Researcher: The target is a Mov34/MPN/PAD-1 family protein from Bacteroidaceae: MIYKDNIHNLSLEIDNKIVQEIQKQAFEALPNETGGFLVGKYSADNNTAIVSLVLTPVKIISGPTCFQRETEGMESVWDELYKEGLVYLGEWHSHPNGSSMYSVTDKKALTNIARSETVLINNPIMMIVSLSKKKINQMSAYYYNNGKIIEYERE

The starting design is a 66-residue minibinder: SRERRIRAARLLAVAILYFIAYEGTPEQKEQARRILERAEELIREGARDPEEFESIKAEFLALMQQ

Predicted complex (target, then binder):
Amino acid sequence: MIYKDNIHNLSLEIDNKIVQEIQKQAFEALPNETGGFLVGKYSADNNTAIVSLVLTPVKIISGPTCFQRETEGMESVWDELYKEGLVYLGEWHSHPNGSSMYSVTDKKALTNIARSETVLINNPIMMIVSLSKKKINQMSAYYYNNGKIIEYERE
Amino acid sequence: SRERRIRAARLLAVAILYFIAYEGTPEQKEQARRILERAEELIREGARDPEEFESIKAEFLALMQQ
């Protein structure tokens, strides 16, 4: 699945398998909102974000640190992510019984990440899945660029 | 390497920012902001202190599991 903005020449590639995992997690969390991180790589020209997996913040922090050998704190899942060159690309979250349009809170959250002088992410991505108990209503994808949130077009 | 440590510390900072935006109670968000300040300082200093990284990670993990 490809989301594209031809005006700024920025794209998001996300495999259907990962989309299905997002939808499954959104259904399982009902009636609560849920979400996680889009993790992967940028293309060589940095114009395409290529999603390889989704992770929750809890899973990033908790799971790998419980393994069998003593590690230098960065050799767990964090270290594996960096050994393979996987990075944060953005986030996703669900809107139960709502639209896939971003809220004021969503805009503030994404803007805070984009403006952080320490995390240095220029165009963080946000995917929003709208759903009910019965079905996925819509998925929309956005990114931050120069103080604005821009919606990709789905191909 | 230095780049790997900085990337790891940045991902931790992003996780804390996400928690502040979406998950914590008001009290948890305030604690998370203090943890975030430590992560940001660690990043500014080049992520050269692995004990501080582990301390930040452990404190944030404990907060997330409340």

Where does it sit?

Modeller: Its first helix lies across the target's F37, W78, Y82, Y88, I113 and V119. Helix 2 meets target T118, and helix 3 rests against target P57, V58 and I61. All structures and binding outcomes here come from computed models, not measurements.

Researcher: The first step is L12A, in binder helix 1. Does it improve complementarity with the target?

Modeller: No, predicted binding is essentially unchanged, so we keep the starting design. Leucine lies against target W78, whereas alanine only grazes W78 and I61. That leucine contact appears dispensable.

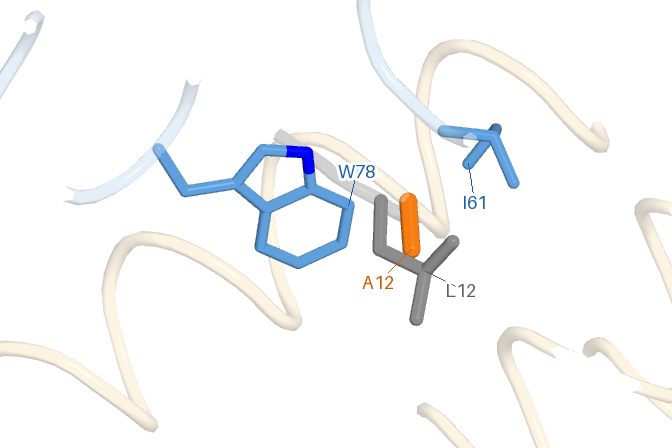
L12A beside target I61 and W78, with the old side chain gray, the new one orange and target residues blue. In every panel, a dashed line is a polar contact in that particular model; the text follows the consensus of the predictions, so the two can differ.

Researcher: Would a variant with L11E and E54Q bind less well than the best design so far?

Modeller: Yes, it is predicted to. The binder shifts to another pose, where position 11 trades target F37 for hydrogen bonds with S99, S100 and S130. Position 54 makes no lasting contact either way. A carboxylate probably suits the original greasy surface poorly, though the mutations are not separated.

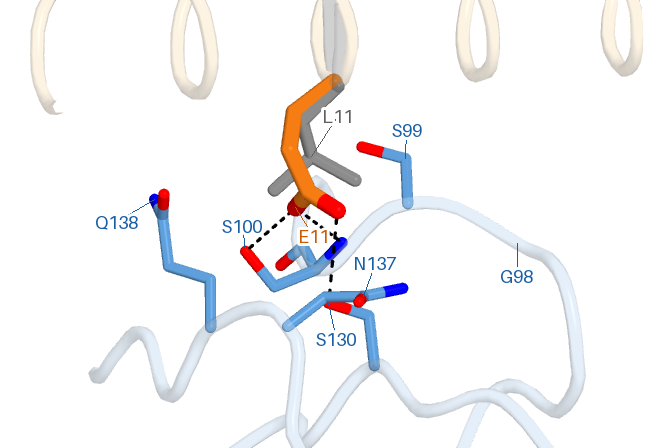
L11E with target S99, S100 and S130, the old binder overlaid on the new pose.

Researcher: Do L12Q and K57Y make a tighter or a looser binder?

Modeller: Much looser, by prediction, with no reliable placement on the target. Originally, binder L12 touches target W78 and binder K57 touches target I61. Since alanine is tolerated at 12, the trouble may be glutamine's polarity or the ring at 57, rather than the missing leucine.

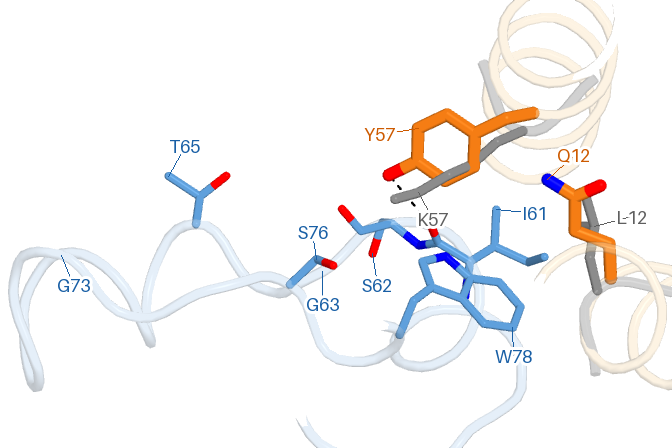
L12Q and K57Y near target I61, T65 and W78.

Researcher: Does E40N, in helix 2, improve the fit?

Modeller: No, modelled binding worsens sharply, and the complex becomes uncertain. The glutamate rests against target T118. Asparagine is shorter and uncharged, so reach or charge may matter, but that modest contact hardly explains so large a loss.

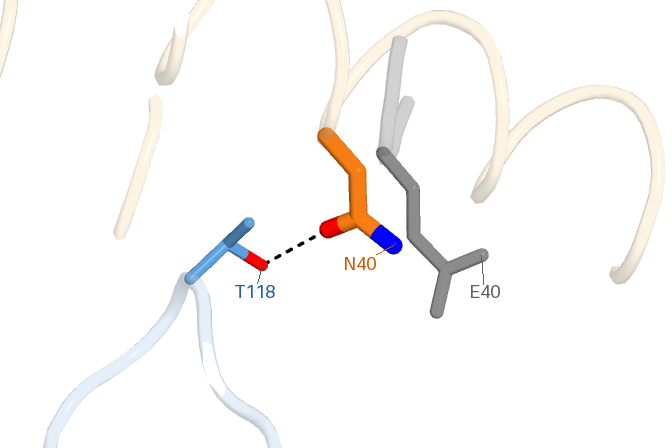
E40N next to target T118.

Researcher: Would L11V with A15E bind less well?

Modeller: Yes, far less well in the prediction, which finds no dependable pose. Both original residues contact target F37. Valine shortens one, and glutamate puts a charge beside the aromatic ring, where shedding its water would be costly. Either could contribute.

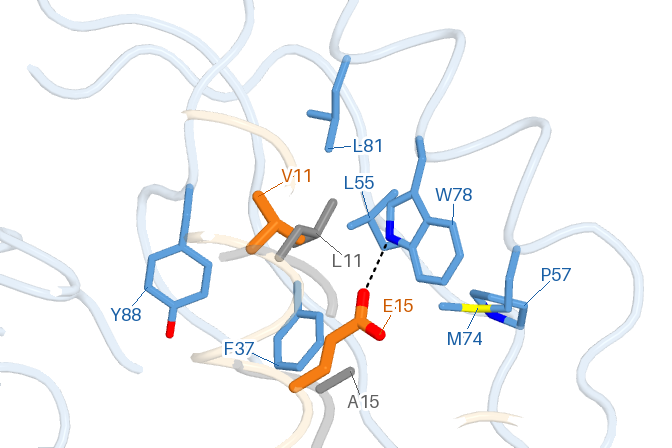
L11V and A15E near target F37, P57, W78 and Y88.

Researcher: Is a variant with V14A and Y22V tighter or looser?

Modeller: Much looser, as computed, and its position is unresolved. Binder V14 nestles among target F37, Y88 and V119. Binder Y22 lies against target H93, T105 and A109 and hydrogen-bonds to D106. Both replacements are smaller, and valine cannot make that bond.

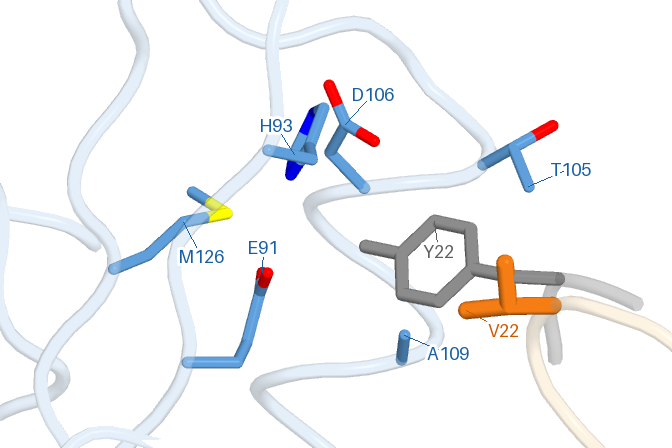
Y22V with target H93, T105, D106 and A109.

Researcher: Does pairing L11V with A15W improve complementarity?

Modeller: No, predicted binding worsens. Tryptophan keeps target F37 and adds P57, V58, M74 and W78, while valine moves from F37 to W78. However, binder V14 loses F37, binder F60 loses target I61, and the salt bridge from binder R4 to target D79 breaks. The large ring may be displacing its neighbours from the target.

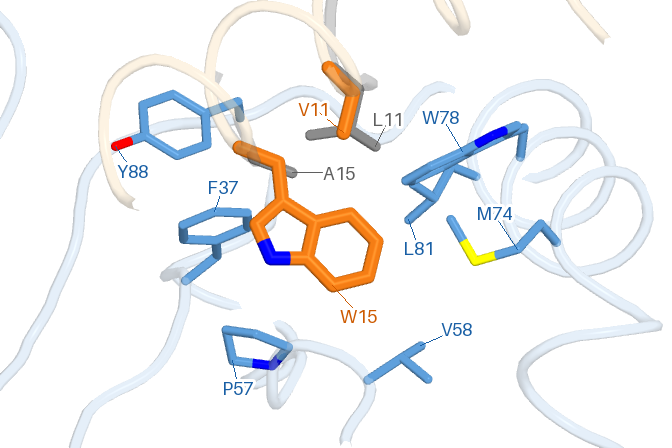
A15W and L11V among target F37, P57, V58, M74 and W78.

Researcher: Would V14A alone bind less well?

Modeller: Yes, the prediction is far worse, without a trustworthy complex. Alanine probably leaves a gap where valine meets target F37, Y88 and V119. This mutation alone could account for the earlier result with Y22V, so that pair says little about the tyrosine.

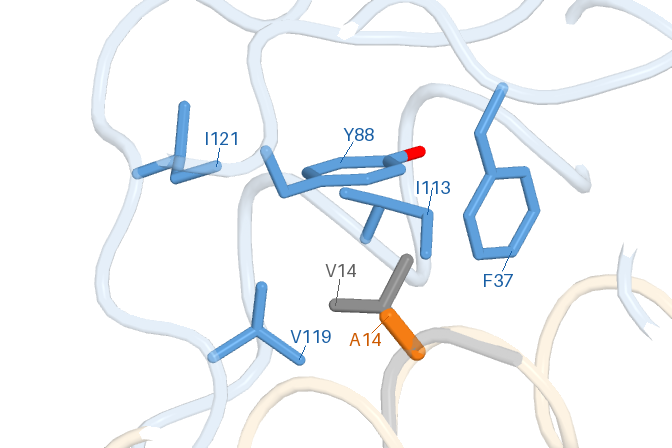
V14A facing target F37, Y88, I113 and V119.

Researcher: Is A13V, in helix 1, tighter or looser?

Modeller: Tighter, by prediction, and it becomes the best design so far. Alanine only brushes target V119, while valine settles against it, plausibly burying more nonpolar surface. The gain comes even though binder R10, L12 and R44 lose contact with target L120, W78 and T118, respectively.

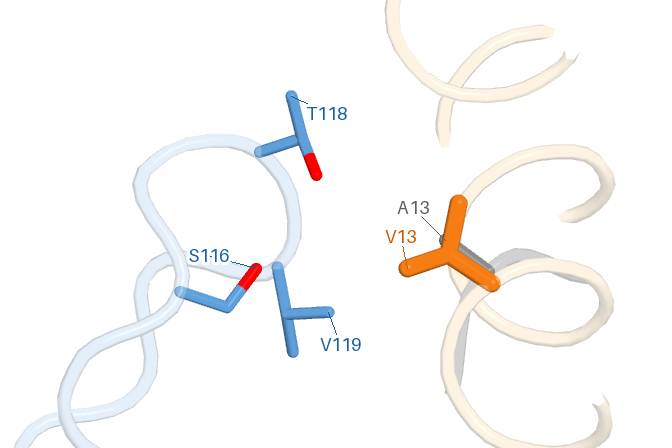
A13V beside target S116, T118 and V119.

Researcher: On that A13V design, do S55R and K57R improve the fit?

Modeller: No, computed binding stays about the same, and neither is kept. Position 55 has no persistent target contact before or after. At 57, arginine retains target I61 and T65, adds W78, and moves the hydrogen bond from the backbone of G63 to that of I61. It looks like an even exchange.

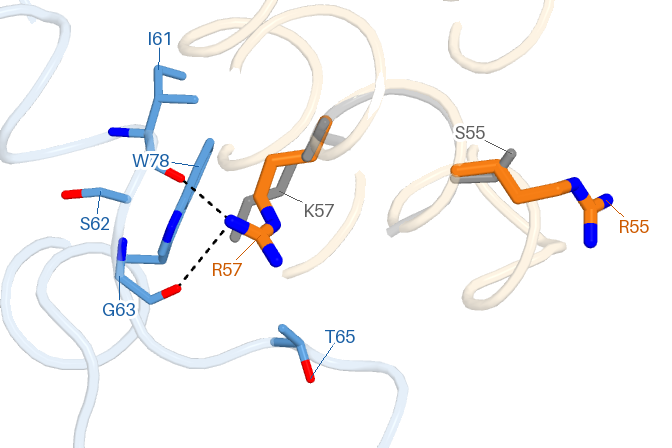
K57R and S55R, with target I61, G63, T65 and W78.

Researcher: Would V13M, L17I, Y22F and L61I together bind less well?

Modeller: Yes, much less well in the model, which cannot place the binder with confidence. Phenylalanine lacks the hydroxyl that lets binder Y22 hydrogen-bond to target E91 and D106. The other mutations reshape side chains touching the target: 13 at V119, 17 at I113 and 61 at I61. No single cause can be picked out.

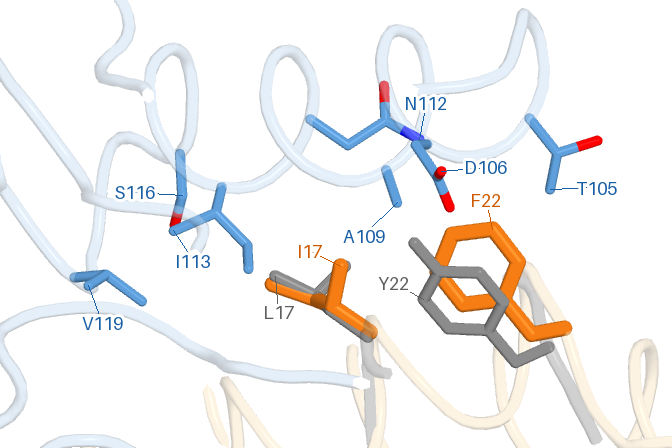
Y22F and L17I near target T105, D106, A109 and I113, the variant overlaid on the earlier design's pose.

Researcher: Tighter or looser with R7V, R10N, E40R and M64A?

Modeller: The prediction is much looser. Valine at 7 gains target W78 and Y82, but asparagine at 10 loses arginine's hydrogen bond to the target T118 backbone. Arginine at 40 only skims T118, and alanine at 64 gives up methionine's contacts with target P57 and V58. Those losses presumably outweigh the gains, including a salt bridge from binder R44 to target E117.

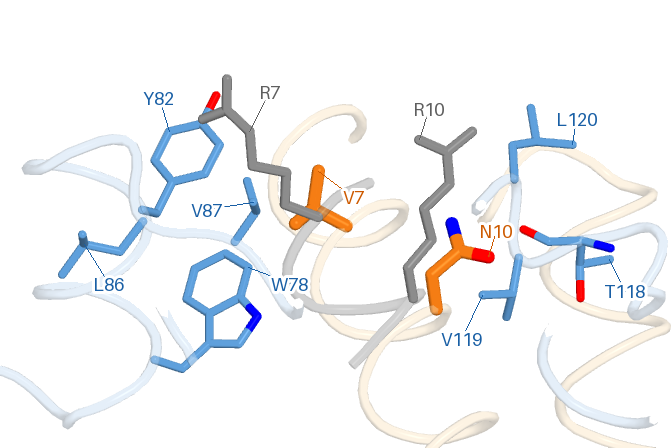
R7V and R10N with target W78, Y82, T118 and V119.

Researcher: Do V14I, A21E, L42F and K57R improve complementarity?

Modeller: Yes, predicted binding improves, and all four join A13V in the best design so far. Isoleucine keeps target F37, Y88 and V119 and also reaches I113. Glutamate at 21 retains target A109, adding a salt bridge to K108 and a hydrogen bond to N112. Arginine at 57 bonds to the target I61 backbone and touches W78, while position 42 stays off the interface. Since K57R made little difference alongside S55R, positions 14 and 21 are plausible sources, but neither is isolated.

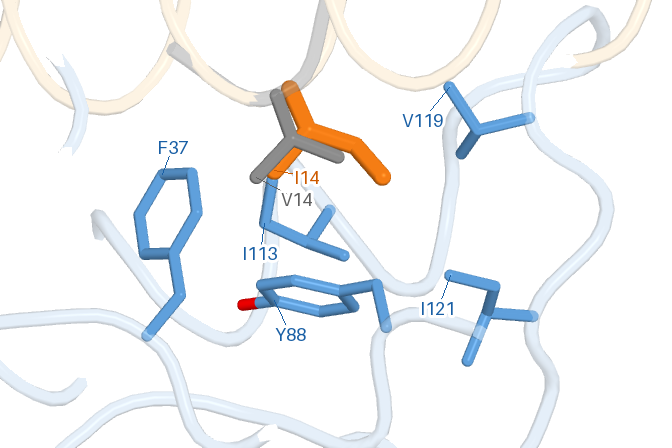
V14I among target F37, Y88, I113 and V119.

Researcher: Would adding A8P, R10E, L11K and R44E make it bind less well?

Modeller: Yes, predicted binding falls steeply, and no convincing pose emerges. Proline could distort helix 1 where alanine meets target W78. Lysine puts a charge where binder L11 now touches target I60 and W78. Glutamate at 10 cannot donate arginine's hydrogen bond to the target T118 backbone. Binder R44 has only a glancing contact to lose, but the blame cannot be divided.

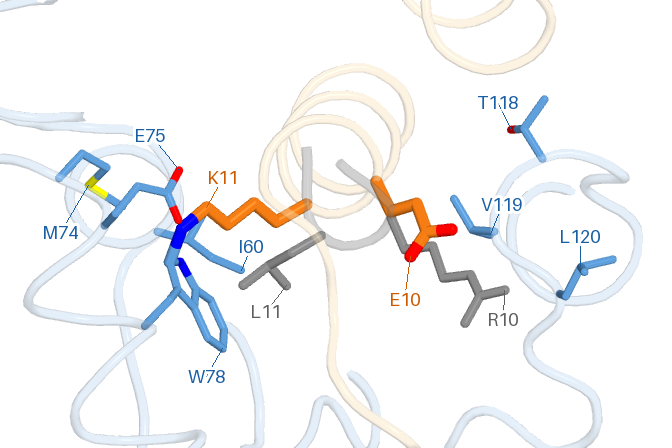
L11K and R10E near target I60, W78, T118 and V119.

Researcher: Do R7A and L11F make it tighter or looser?

Modeller: Tighter, as modelled, and both are carried forward. Position 7 touches target Y82 with either side chain. At 11, phenylalanine keeps target I60 and exchanges W78 for L81, V87 and Y88, while binder E40 gains a hydrogen bond to target T118. The ring seems to fill a hydrophobic hollow, consistent with the poorer variants carrying valine or a charge there, though R7A may contribute.

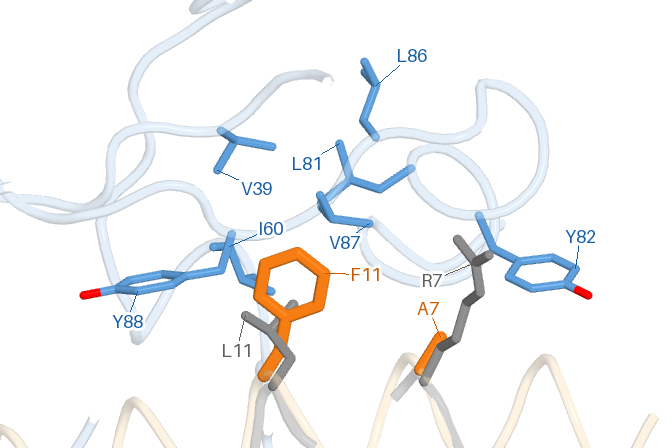
L11F and R7A with target I60, L81, Y82, V87 and Y88.

Researcher: Do E3R, A15L, E21A and E40R improve the fit?

Modeller: No, computed binding worsens greatly. Leucine at 15 adds target P57, I60 and W78 to F37 and I61, but may crowd the interface: binder Y18 loses target E91, and binder F53 loses W78. Alanine at 21 gives up target K108 and N112, and arginine at 40 loses the hydrogen bond to T118. Position 3 just grazes target Y82 either way.

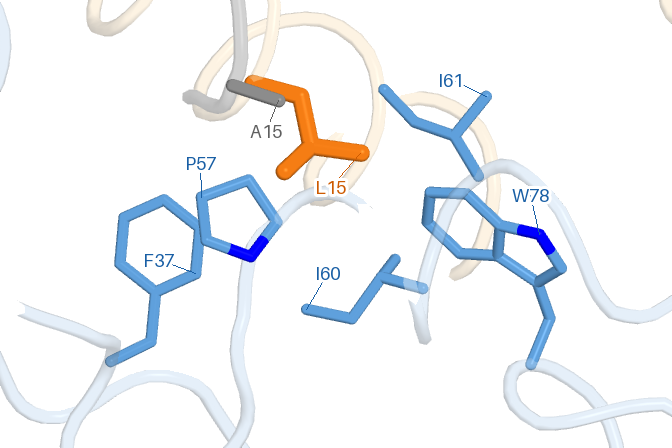
A15L facing target F37, P57, I60, I61 and W78.

Researcher: Which design is best overall?

Modeller: The one carrying R7A, L11F, A13V, V14I, A21E, L42F and K57R: SRERRIAAARFLVIAILYFIEYEGTPEQKEQARRILERAEEFIREGARDPEEFESIRAEFLALMQQ

It is predicted to bind far better than the start, with a confidently modelled interface.

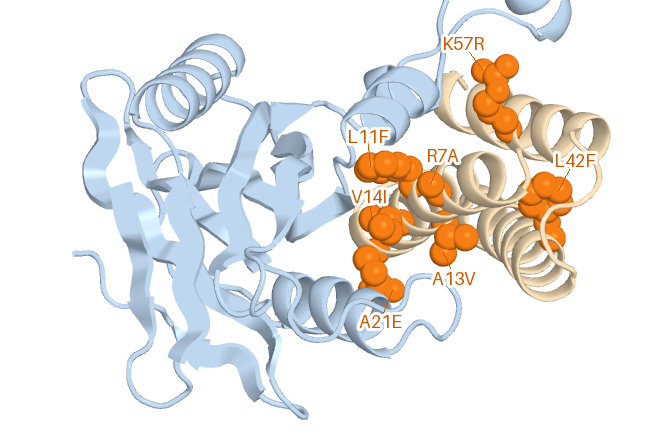
The final complex, with the target pale blue, the binder pale orange and side chains changed from the start as orange spheres.

Researcher: What does this target want from a binder?

Modeller: The predictions favor a closely fitted hydrophobic face on helix 1. That means phenylalanine at 11 against target I60, L81, V87 and Y88, valine at 13 against V119, and isoleucine or valine at 14 against F37, Y88 and V119. Alanine appears to suit 15, since every larger replacement fares worse, although always alongside other mutations.

Around that core, the favored design has polar partners for the target: R4 for D79, R10 and E40 for T118, E21 for N112, and Y22 for D106. On helix 3, R57 bonds to the target I61 backbone, while F60, L61 and M64 cover target I61 and V58.

The predictions argue most directly against alanine at 14 and asparagine at 40. Combined mutations also caution against charges at 11 or 15, proline within helix 1, and bulk that adds local contacts at the expense of the surrounding fit.